# Editing a minibinder against an Enterovirga Nudix protein

The target is a Nudix hydrolase domain-containing protein from Enterovirga.

Target sequence: MGKRRDGGPRKQVAALPLARDPSGALRVLMITSRETKRFIVPKGWPVKGEEDHSSAAIEAREEAGLVGWAHPKPIGSYLAWRRGKDHFELLRVRVFIFHVEGHLPTWKEKGERAIAWLTTDDAADLIDEPGLADIVLNLPRRLPKAWRSRSHVIPSILDVAGGHPMIA

Starting binder sequence: MLAEYLAEIIKNTNDVKILNDIASIFESIMDSALKKYGKSNSPLYKLARYEYKRGHYALSEKFDELEE

In silico complex, binder last:
Amino acid sequence: MGKRRDGGPRKQVAALPLARDPSGALRVLMITSRETKRFIVPKGWPVKGEEDHSSAAIEAREEAGLVGWAHPKPIGSYLAWRRGKDHFELLRVRVFIFHVEGHLPTWKEKGERAIAWLTTDDAADLIDEPGLADIVLNLPRRLPKAWRSRSHVIPSILDVAGGHPMIA
Amino acid sequence: MLAEYLAEIIKNTNDVKILNDIASIFESIMDSALKKYGKSNSPLYKLARYEYKRGHYALSEKFDELEE
């Protein structure tokens, strides 16, 4: 196996915020991309001097106004394309489950993106990137099995409510 | 059709510039469909999205192979 060369996918990091709705169903907080309004999760470049999961938490705060922490072990990755000036750039996005503790009243990108809590089925259906849709659709099988016995890791949506709608 | 045709090219090259050019084709198709139809029940939007997802999947498999 040789070294990777220029032109391979560049790394980004993403936060996947989870909560349980009143029925007990798992929900993901989704945002829209600014230009094409595609449903995505908060994501961005790794921050210099930060671990990848910490960078994902920064994106959750800046793009969605979330307070909390990202789990250090990624749950998966997916490929996405980013619009550059003259070309699309291929990215590999490493995904970290994000534990929501609260919501900010204002944040960097407030008003620039729609934000909603979707069931995993609805989110997977709306996501254009097949790898992200697969991660979301298969969350029960992908989540660490210890999380079933430690339900405090995935909060009730009622406990971490923001102004963001639950879209059924 | 298009994704199937391009999937064959994807399988037969390790040239990342060519693979990125193919990605640009799929992104352009999806962008055009979104602009023209939005996220409607239009059969043409659904077809474009279907082709996009297939091409994206083929690229994902290729890049997973290259990273091994």
């Amino acid at each position: 196996m040789g070294k990777r060369r220029d032109g391979g996918p560049r790394k980004q990091v993403a936060a996947l915020p989870l909560a349980r709705d009143p029925s007990g169903a798992l929900r993901v907080l989704m945002i829209t991309s600014r230009e094409t309004k595609r449903f995505i999760v908060p994501k961005g470049w790794p921050v210099k001097g930060e671990e990848d999961h910490s960078s994902a938490a920064i994106e959750a705060r800046e793009e969605a106004g979330l307070v909390g922490w990202a789990h250090p072990k990624p749950i998966g990755s997916y490929l996405a394309w980013r619009r550059g000036k003259d070309h699309f750039e291929l990215l590999r996005v490493r995904v970290f489950i994000f534990h929501v503790e609260g919501h900010l009243p204002t944040w960097k990108e407030k008003g620039e993106r729609a934000i909603a809590w979707l069931t995993t089925d609805d989110a997977a259906d709306l996501i254009d990137e097949p790898g992200l849709a697969d991660i979301v659709l298969n969350l029960p099988r992908r989540l660490p099995k210890a999380w079933r016995s430690r339900s405090h890791v995935i909060p009730s949506i009622l406990d971490v409510a923001g102004g963001h709608p639950m879209i059924a | 059709m298009l994704a199937e045709y391009l999937a064959e090219i994807i399988k037969n090259t390790n040239d990342v510039k060519i693979l990125n050019d193919i990605a640009s084709i799929f992104e352009s198709i999806m962008d055009s469909a979104l602009k023209k139809y939005g996220k409607s029940n239009s059969p043409l939007y659904k077809l474009a999205r279907y082709e996009y997802k297939r091409g994206h999947y083929a690229l994902s498999e290729k890049f997973d192979e290259l990273e091994e």

All structures and binding effects described here are computed; none is measured.

## The helices facing target W81 and F88

Binder S24 touches target F88, E27 salt-bridges target R38 and lies against W81 and F88, and binder S60 meets target L79. After S24→V, E27→T and S60→A, how does binding compare with the start?

It is predicted to be far worse, with no reliable bound arrangement. Losing the salt bridge may contribute, but the edits are not separated.

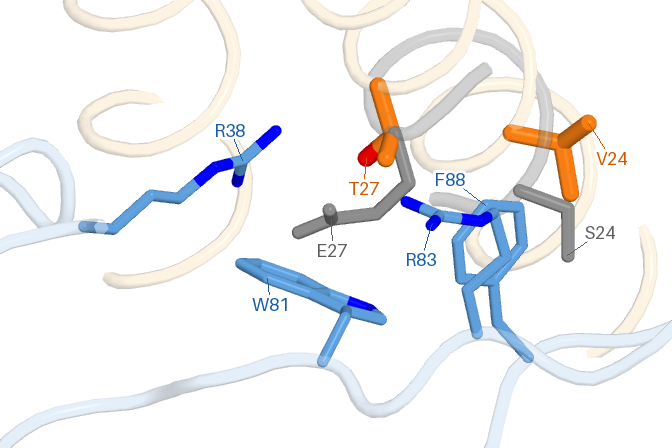
E27→T and S24→V near target R38, W81 and F88, with old side chains gray, new ones orange and target residues blue. Each close-up shows one of several predicted models, with close polar atoms joined by dashes; only those that persist from model to model count as bonds in the text.

Binder A23 contacts target W81, F63 covers target L79 and L90, and E67 pairs with target R92. Do A23→L, F63→L and E67→L gain or lose affinity?

A large loss is predicted, and the binder's placement becomes uncertain. Crowding at position 23, the missing ring or the missing charge could each matter.

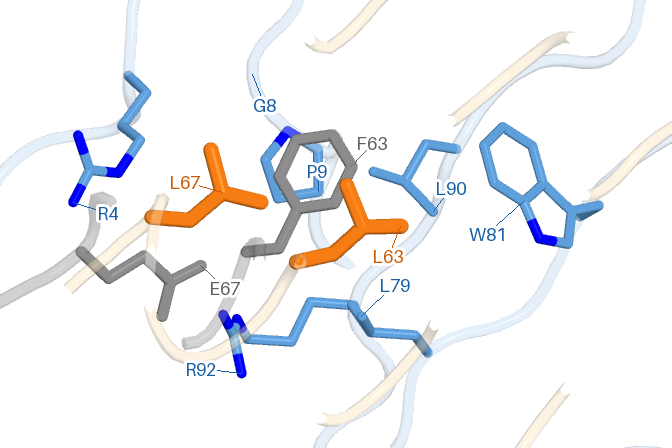
F63→L and E67→L near target L79, L90 and R92.

Binder H56 hydrogen-bonds to the target's L79 backbone and touches its L79, W81, E129 and P130; binder A23 and L34 meet target W81 and R38, respectively. Do A23→G, L34→A and H56→Q make a better or worse binder?

Neither: predicted binding is comparable, and the start remains the running best. Q56 keeps only target P130, while G23 and A34 largely lose contact, suggesting some tolerance at these positions.

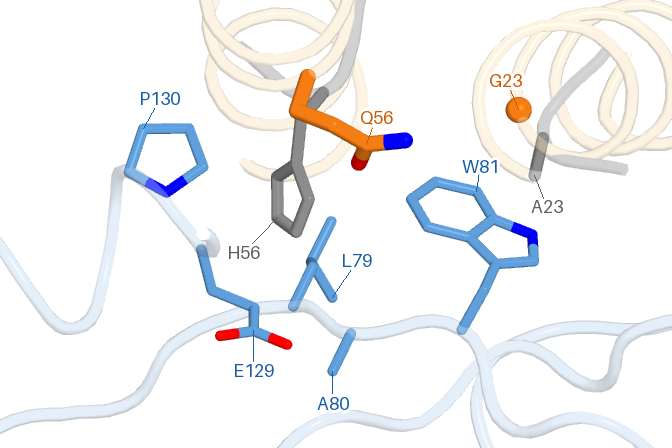
H56→Q and A23→G near target L79, W81 and P130.

Binder A23, E27 and L59 all touch target W81, with E27 also reaching target R38 and F88. How does a mutant with A23→L, E27→A and L59→Q compare?

Its computed binding is far worse, with no dependable placement. Disturbed packing around the tryptophan and the lost charge are both plausible causes.

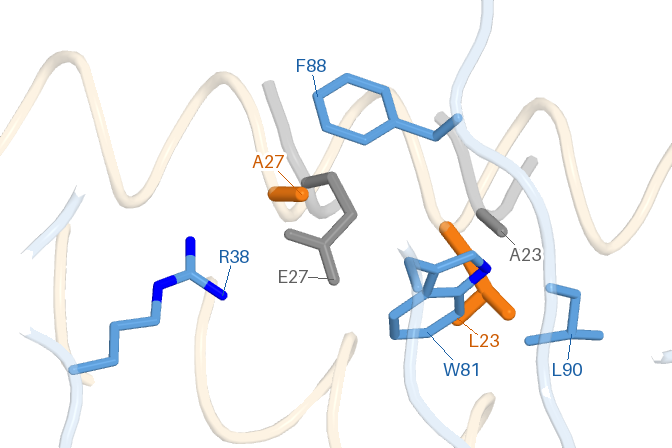
E27→A and A23→L, overlaid on the earlier design's pose, near target R38, W81 and F88.

## The target's G7 loop and the region around R38

Binder N20 hydrogen-bonds to the backbone of target G7. Is N20→E likely to gain or lose affinity?

It is expected to lose heavily, and no convincing complex emerges. Glutamate is longer, charged and cannot donate a side-chain hydrogen bond, so it probably fits this loop poorly.

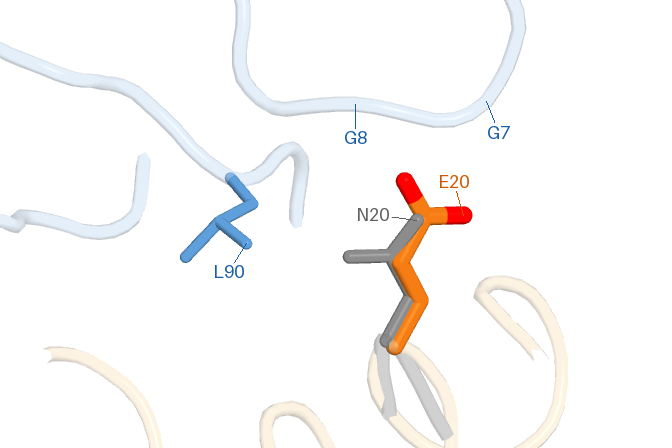
N20→E near target G7, G8 and L90.

Binder D31 forms salt bridges with target R38 and R83. Does D31→E make a better or worse binder?

A far better one, by prediction, and it becomes the running best. E31 keeps the bridge to target R83, drops that to R38 and rests against F88. The extra methylene may let it combine charge pairing with packing.

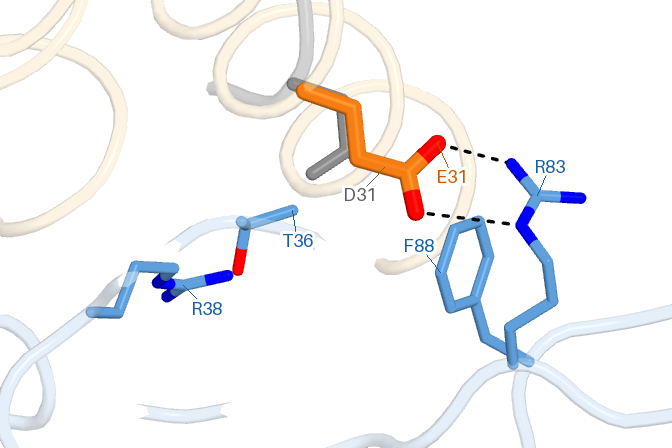
D31→E near target R38, R83 and F88.

Binder N20 now hydrogen-bonds to target G7 and W81, S24 touches target F88, and F63 covers target L79, W81 and L90. How does binding compare after N20→Y, S24→F and F63→S?

It is modelled as far worse, without a trustworthy pose. The added rings may crowd the interface, while serine probably leaves a hydrophobic patch uncovered.

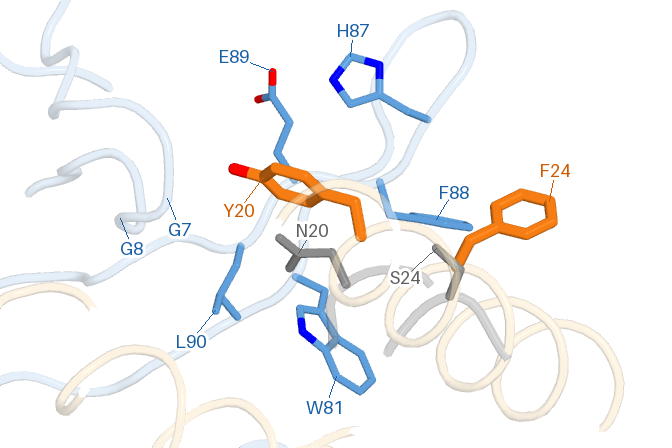
N20→Y and S24→F near target G7, W81 and F88.

Does N20→Q, which lengthens the amide side chain bonded to target G7 and W81, gain or lose affinity?

Predicted affinity falls sharply, and the pose is unresolved. Since glutamine and glutamate both fare badly, side-chain length probably matters here, beyond charge.

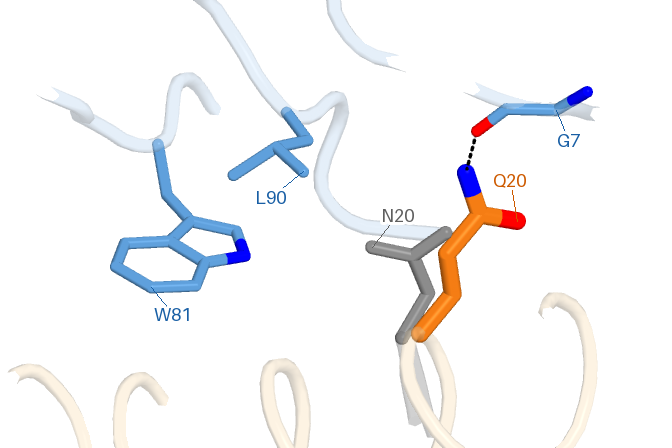
N20→Q near target G7, W81 and L90.

Binder M30 only grazes target R38 and D128. Is the M30→Y mutant better or worse?

It is predicted to bind better and is carried forward. Y30 lies against both target residues and hydrogen-bonds to D128. A ring tipped with a hydroxyl seems well suited to this charged surface.

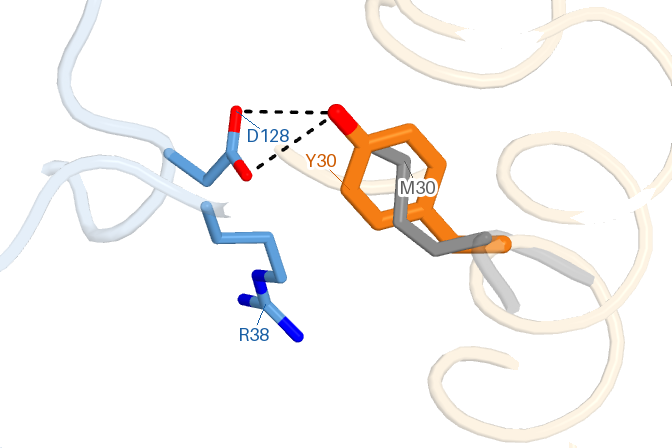
M30→Y near target R38 and D128.

Binder V16 contacts target G7, S28 brushes target F88, and E68 has no lasting contact. How do V16→M, S28→E and E68→Q compare with the running best?

Computed binding improves, and all are kept. M16 still meets target G7, E28 pairs with target R83 and leans on F88, and Q68 remains unengaged. E28 offers a plausible explanation, but its effect is not isolated.

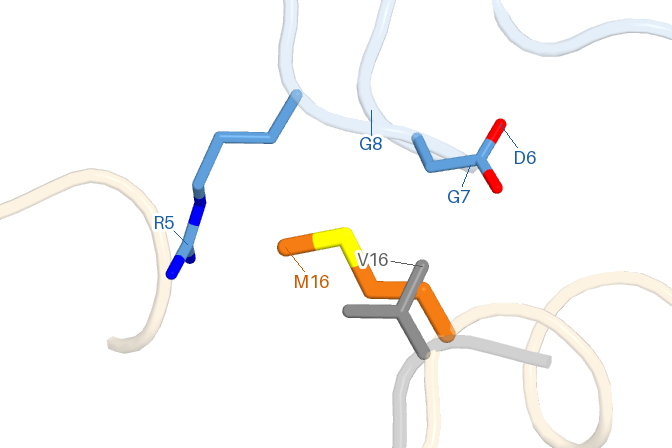
V16→M near target R5, D6, G7 and G8.

Binder E27 pairs with target R38 and rests on W81 and F88. Is E27→Y likely to raise or lower affinity?

A steep drop is predicted. Y27 retains only target F88, and binder Y52 loses its hydrogen bond to target R38. The carboxylate may help position that arginine for neighboring contacts.

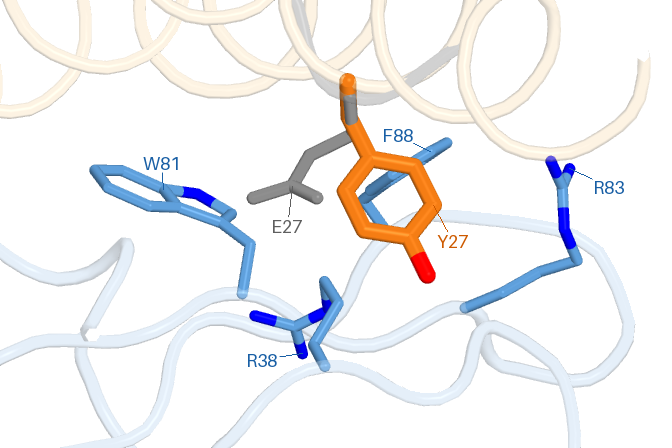
E27→Y near target R38, W81 and F88.

## The target's L79 strand and its surroundings

Binder H56 bonds to the target's L79 backbone and touches its W81, E129 and P130. Does H56→V make a better or worse binder?

A far worse one in the prediction, with no settled pose. Glutamine was tolerated in combination without that bond, so valine's short, branched, nonpolar side chain may be the trouble.

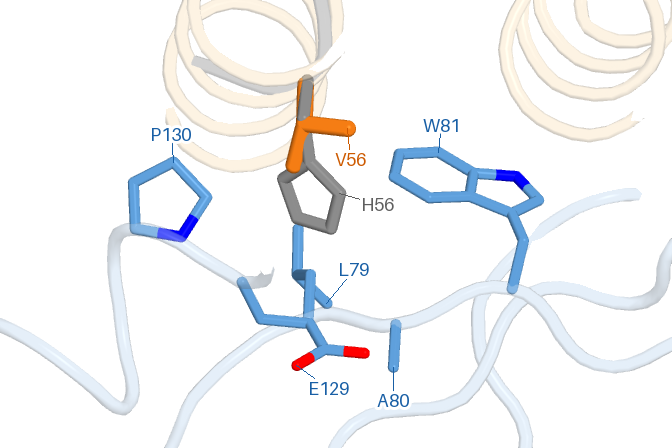
H56→V, overlaid on the earlier design's pose, near target L79, W81 and P130.

Binder S60 sits against target L79. How does S60→T compare with the running best?

It is predicted to bind far worse. T60 still touches target L79; binder K53 gains target P130 and binder E31 loses target T36. These small changes do not explain the drop.

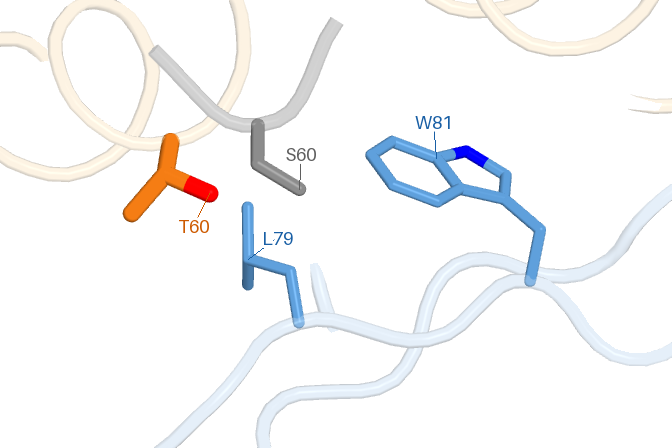
S60→T near target L79 and W81.

Binder S24 skims target H87 and F88, H56 bonds to target L79, and D64 pairs with target R92. Do S24→G, H56→V and D64→N gain or lose affinity?

The expected loss is large, and no credible pose appears. H56→V is damaging alone, so this says little about the other edits.

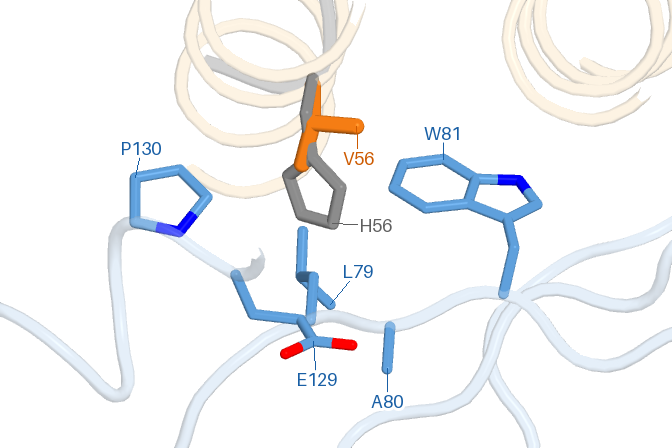
H56→V near target L79, W81 and P130.

Binder L59 rests on target W81. Is L59→F better or worse?

Far worse, as modelled. F59 adds contact with target L90, but binder N20 trades its bonds to target G7 and W81 for one to the L90 backbone. The larger ring may disturb that polar anchor.

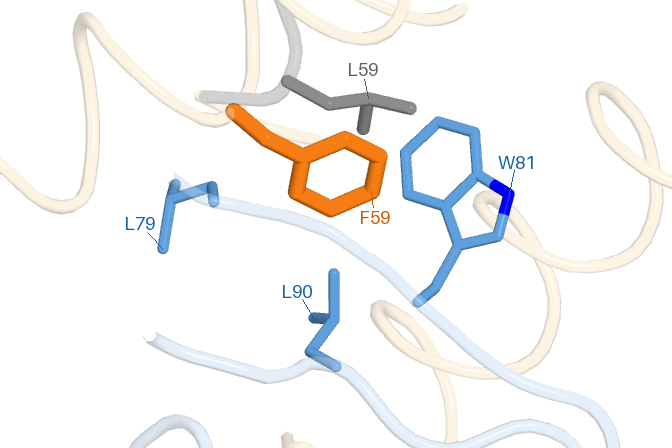
L59→F near target L79, W81 and L90.

Binder L34 touches target R38, while H56 and S60 engage target L79. How does binding compare after L34→I, H56→V and S60→T?

It is computed to be far worse. The binder shifts, V56 lacks the backbone bond, and I34 and T60 make only glancing contact. The result fits the separate losses from H56→V and S60→T.

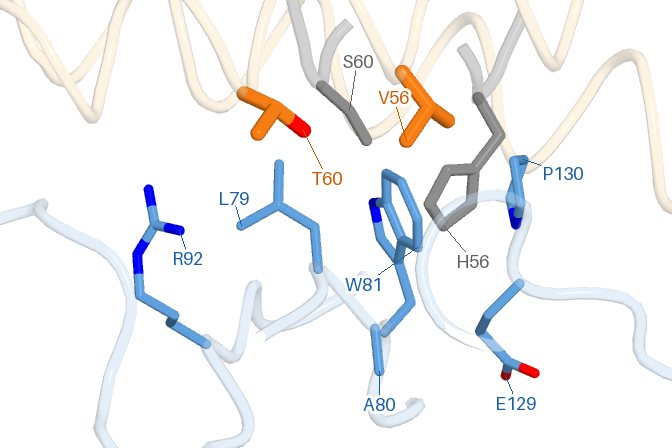
H56→V and S60→T near target L79, W81 and P130.

Binder A23, Y57 and S60 touch target W81, P130 and L79, respectively. Do A23→G, Y57→S and S60→T gain or lose affinity?

A gain is predicted, making this the running best. G23 and S57 scarcely reach their partners and T60 keeps its contact, while binder M16, K17 and N20 add packing on the target's D6–G8 loop. Smaller side chains may let the binder settle differently and accommodate threonine, though no single edit can be credited.

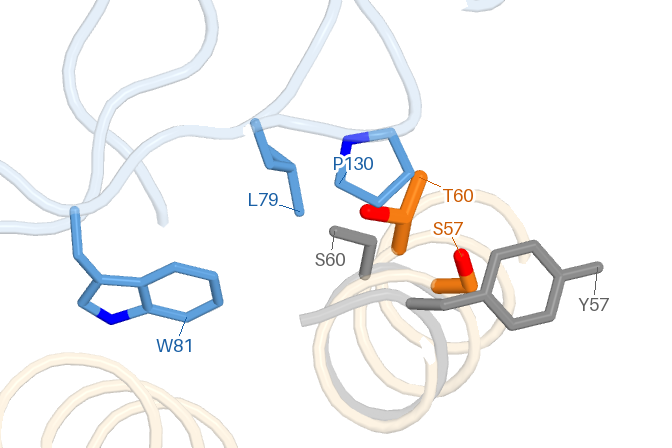
S60→T and Y57→S near target L79, W81 and P130.

Binder K17 touches target D6, L59 touches target W81, and E31 bridges target R38 and R83 while contacting T36 and F88. Do K17→R, E31→V and L59→E make a better or worse binder?

A far worse one is predicted, with its placement uncertain. Removing an acid from the arginines and putting one beside the tryptophan could both be costly.

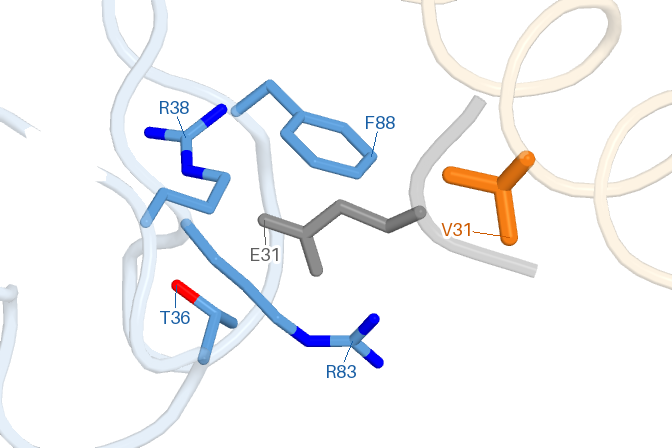
E31→V near target T36, R38, R83 and F88.

## What this target wants from a binder

The best design carries V16→M, A23→G, S28→E, M30→Y, D31→E, Y57→S, S60→T and E68→Q, and is predicted to bind far better than the start.

Final sequence: MLAEYLAEIIKNTNDMKILNDIGSIFEEIYESALKKYGKSNSPLYKLARYEYKRGHSALTEKFDELEQ

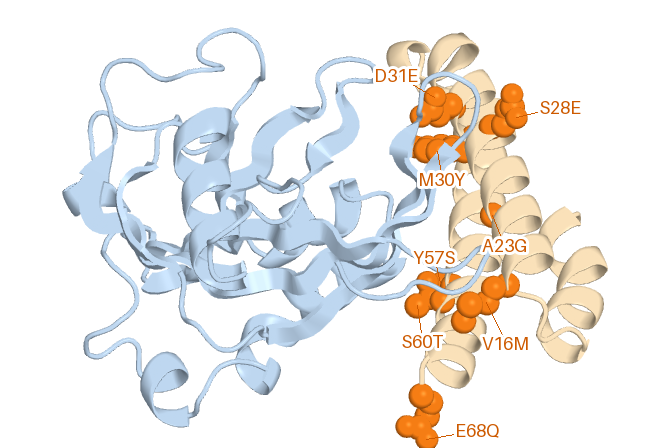
The final complex, with the target pale blue, the binder pale orange and side chains that differ from the start as orange spheres.

The predictions favor glutamates at binder positions 27 and 31, facing target R38 and R83, and tyrosine at 30, reaching target D128. Around target W81, they favor asparagine at binder position 20, leucine at 59 and histidine at 56, where glutamine appears tolerable in combination.

The best design also retains F63 on the target's hydrophobic patch and D64 and E67 beside target R92, though none is edited alone. Binder R49 and Y52 engage target D128 and are untested.

The predictions argue against longer side chains at binder position 20, removing the acid at 27, valine at 56 and phenylalanine at 59. Threonine at 60 depends on context: it is strongly disfavored alone, yet part of a predicted gain alongside G23 and S57.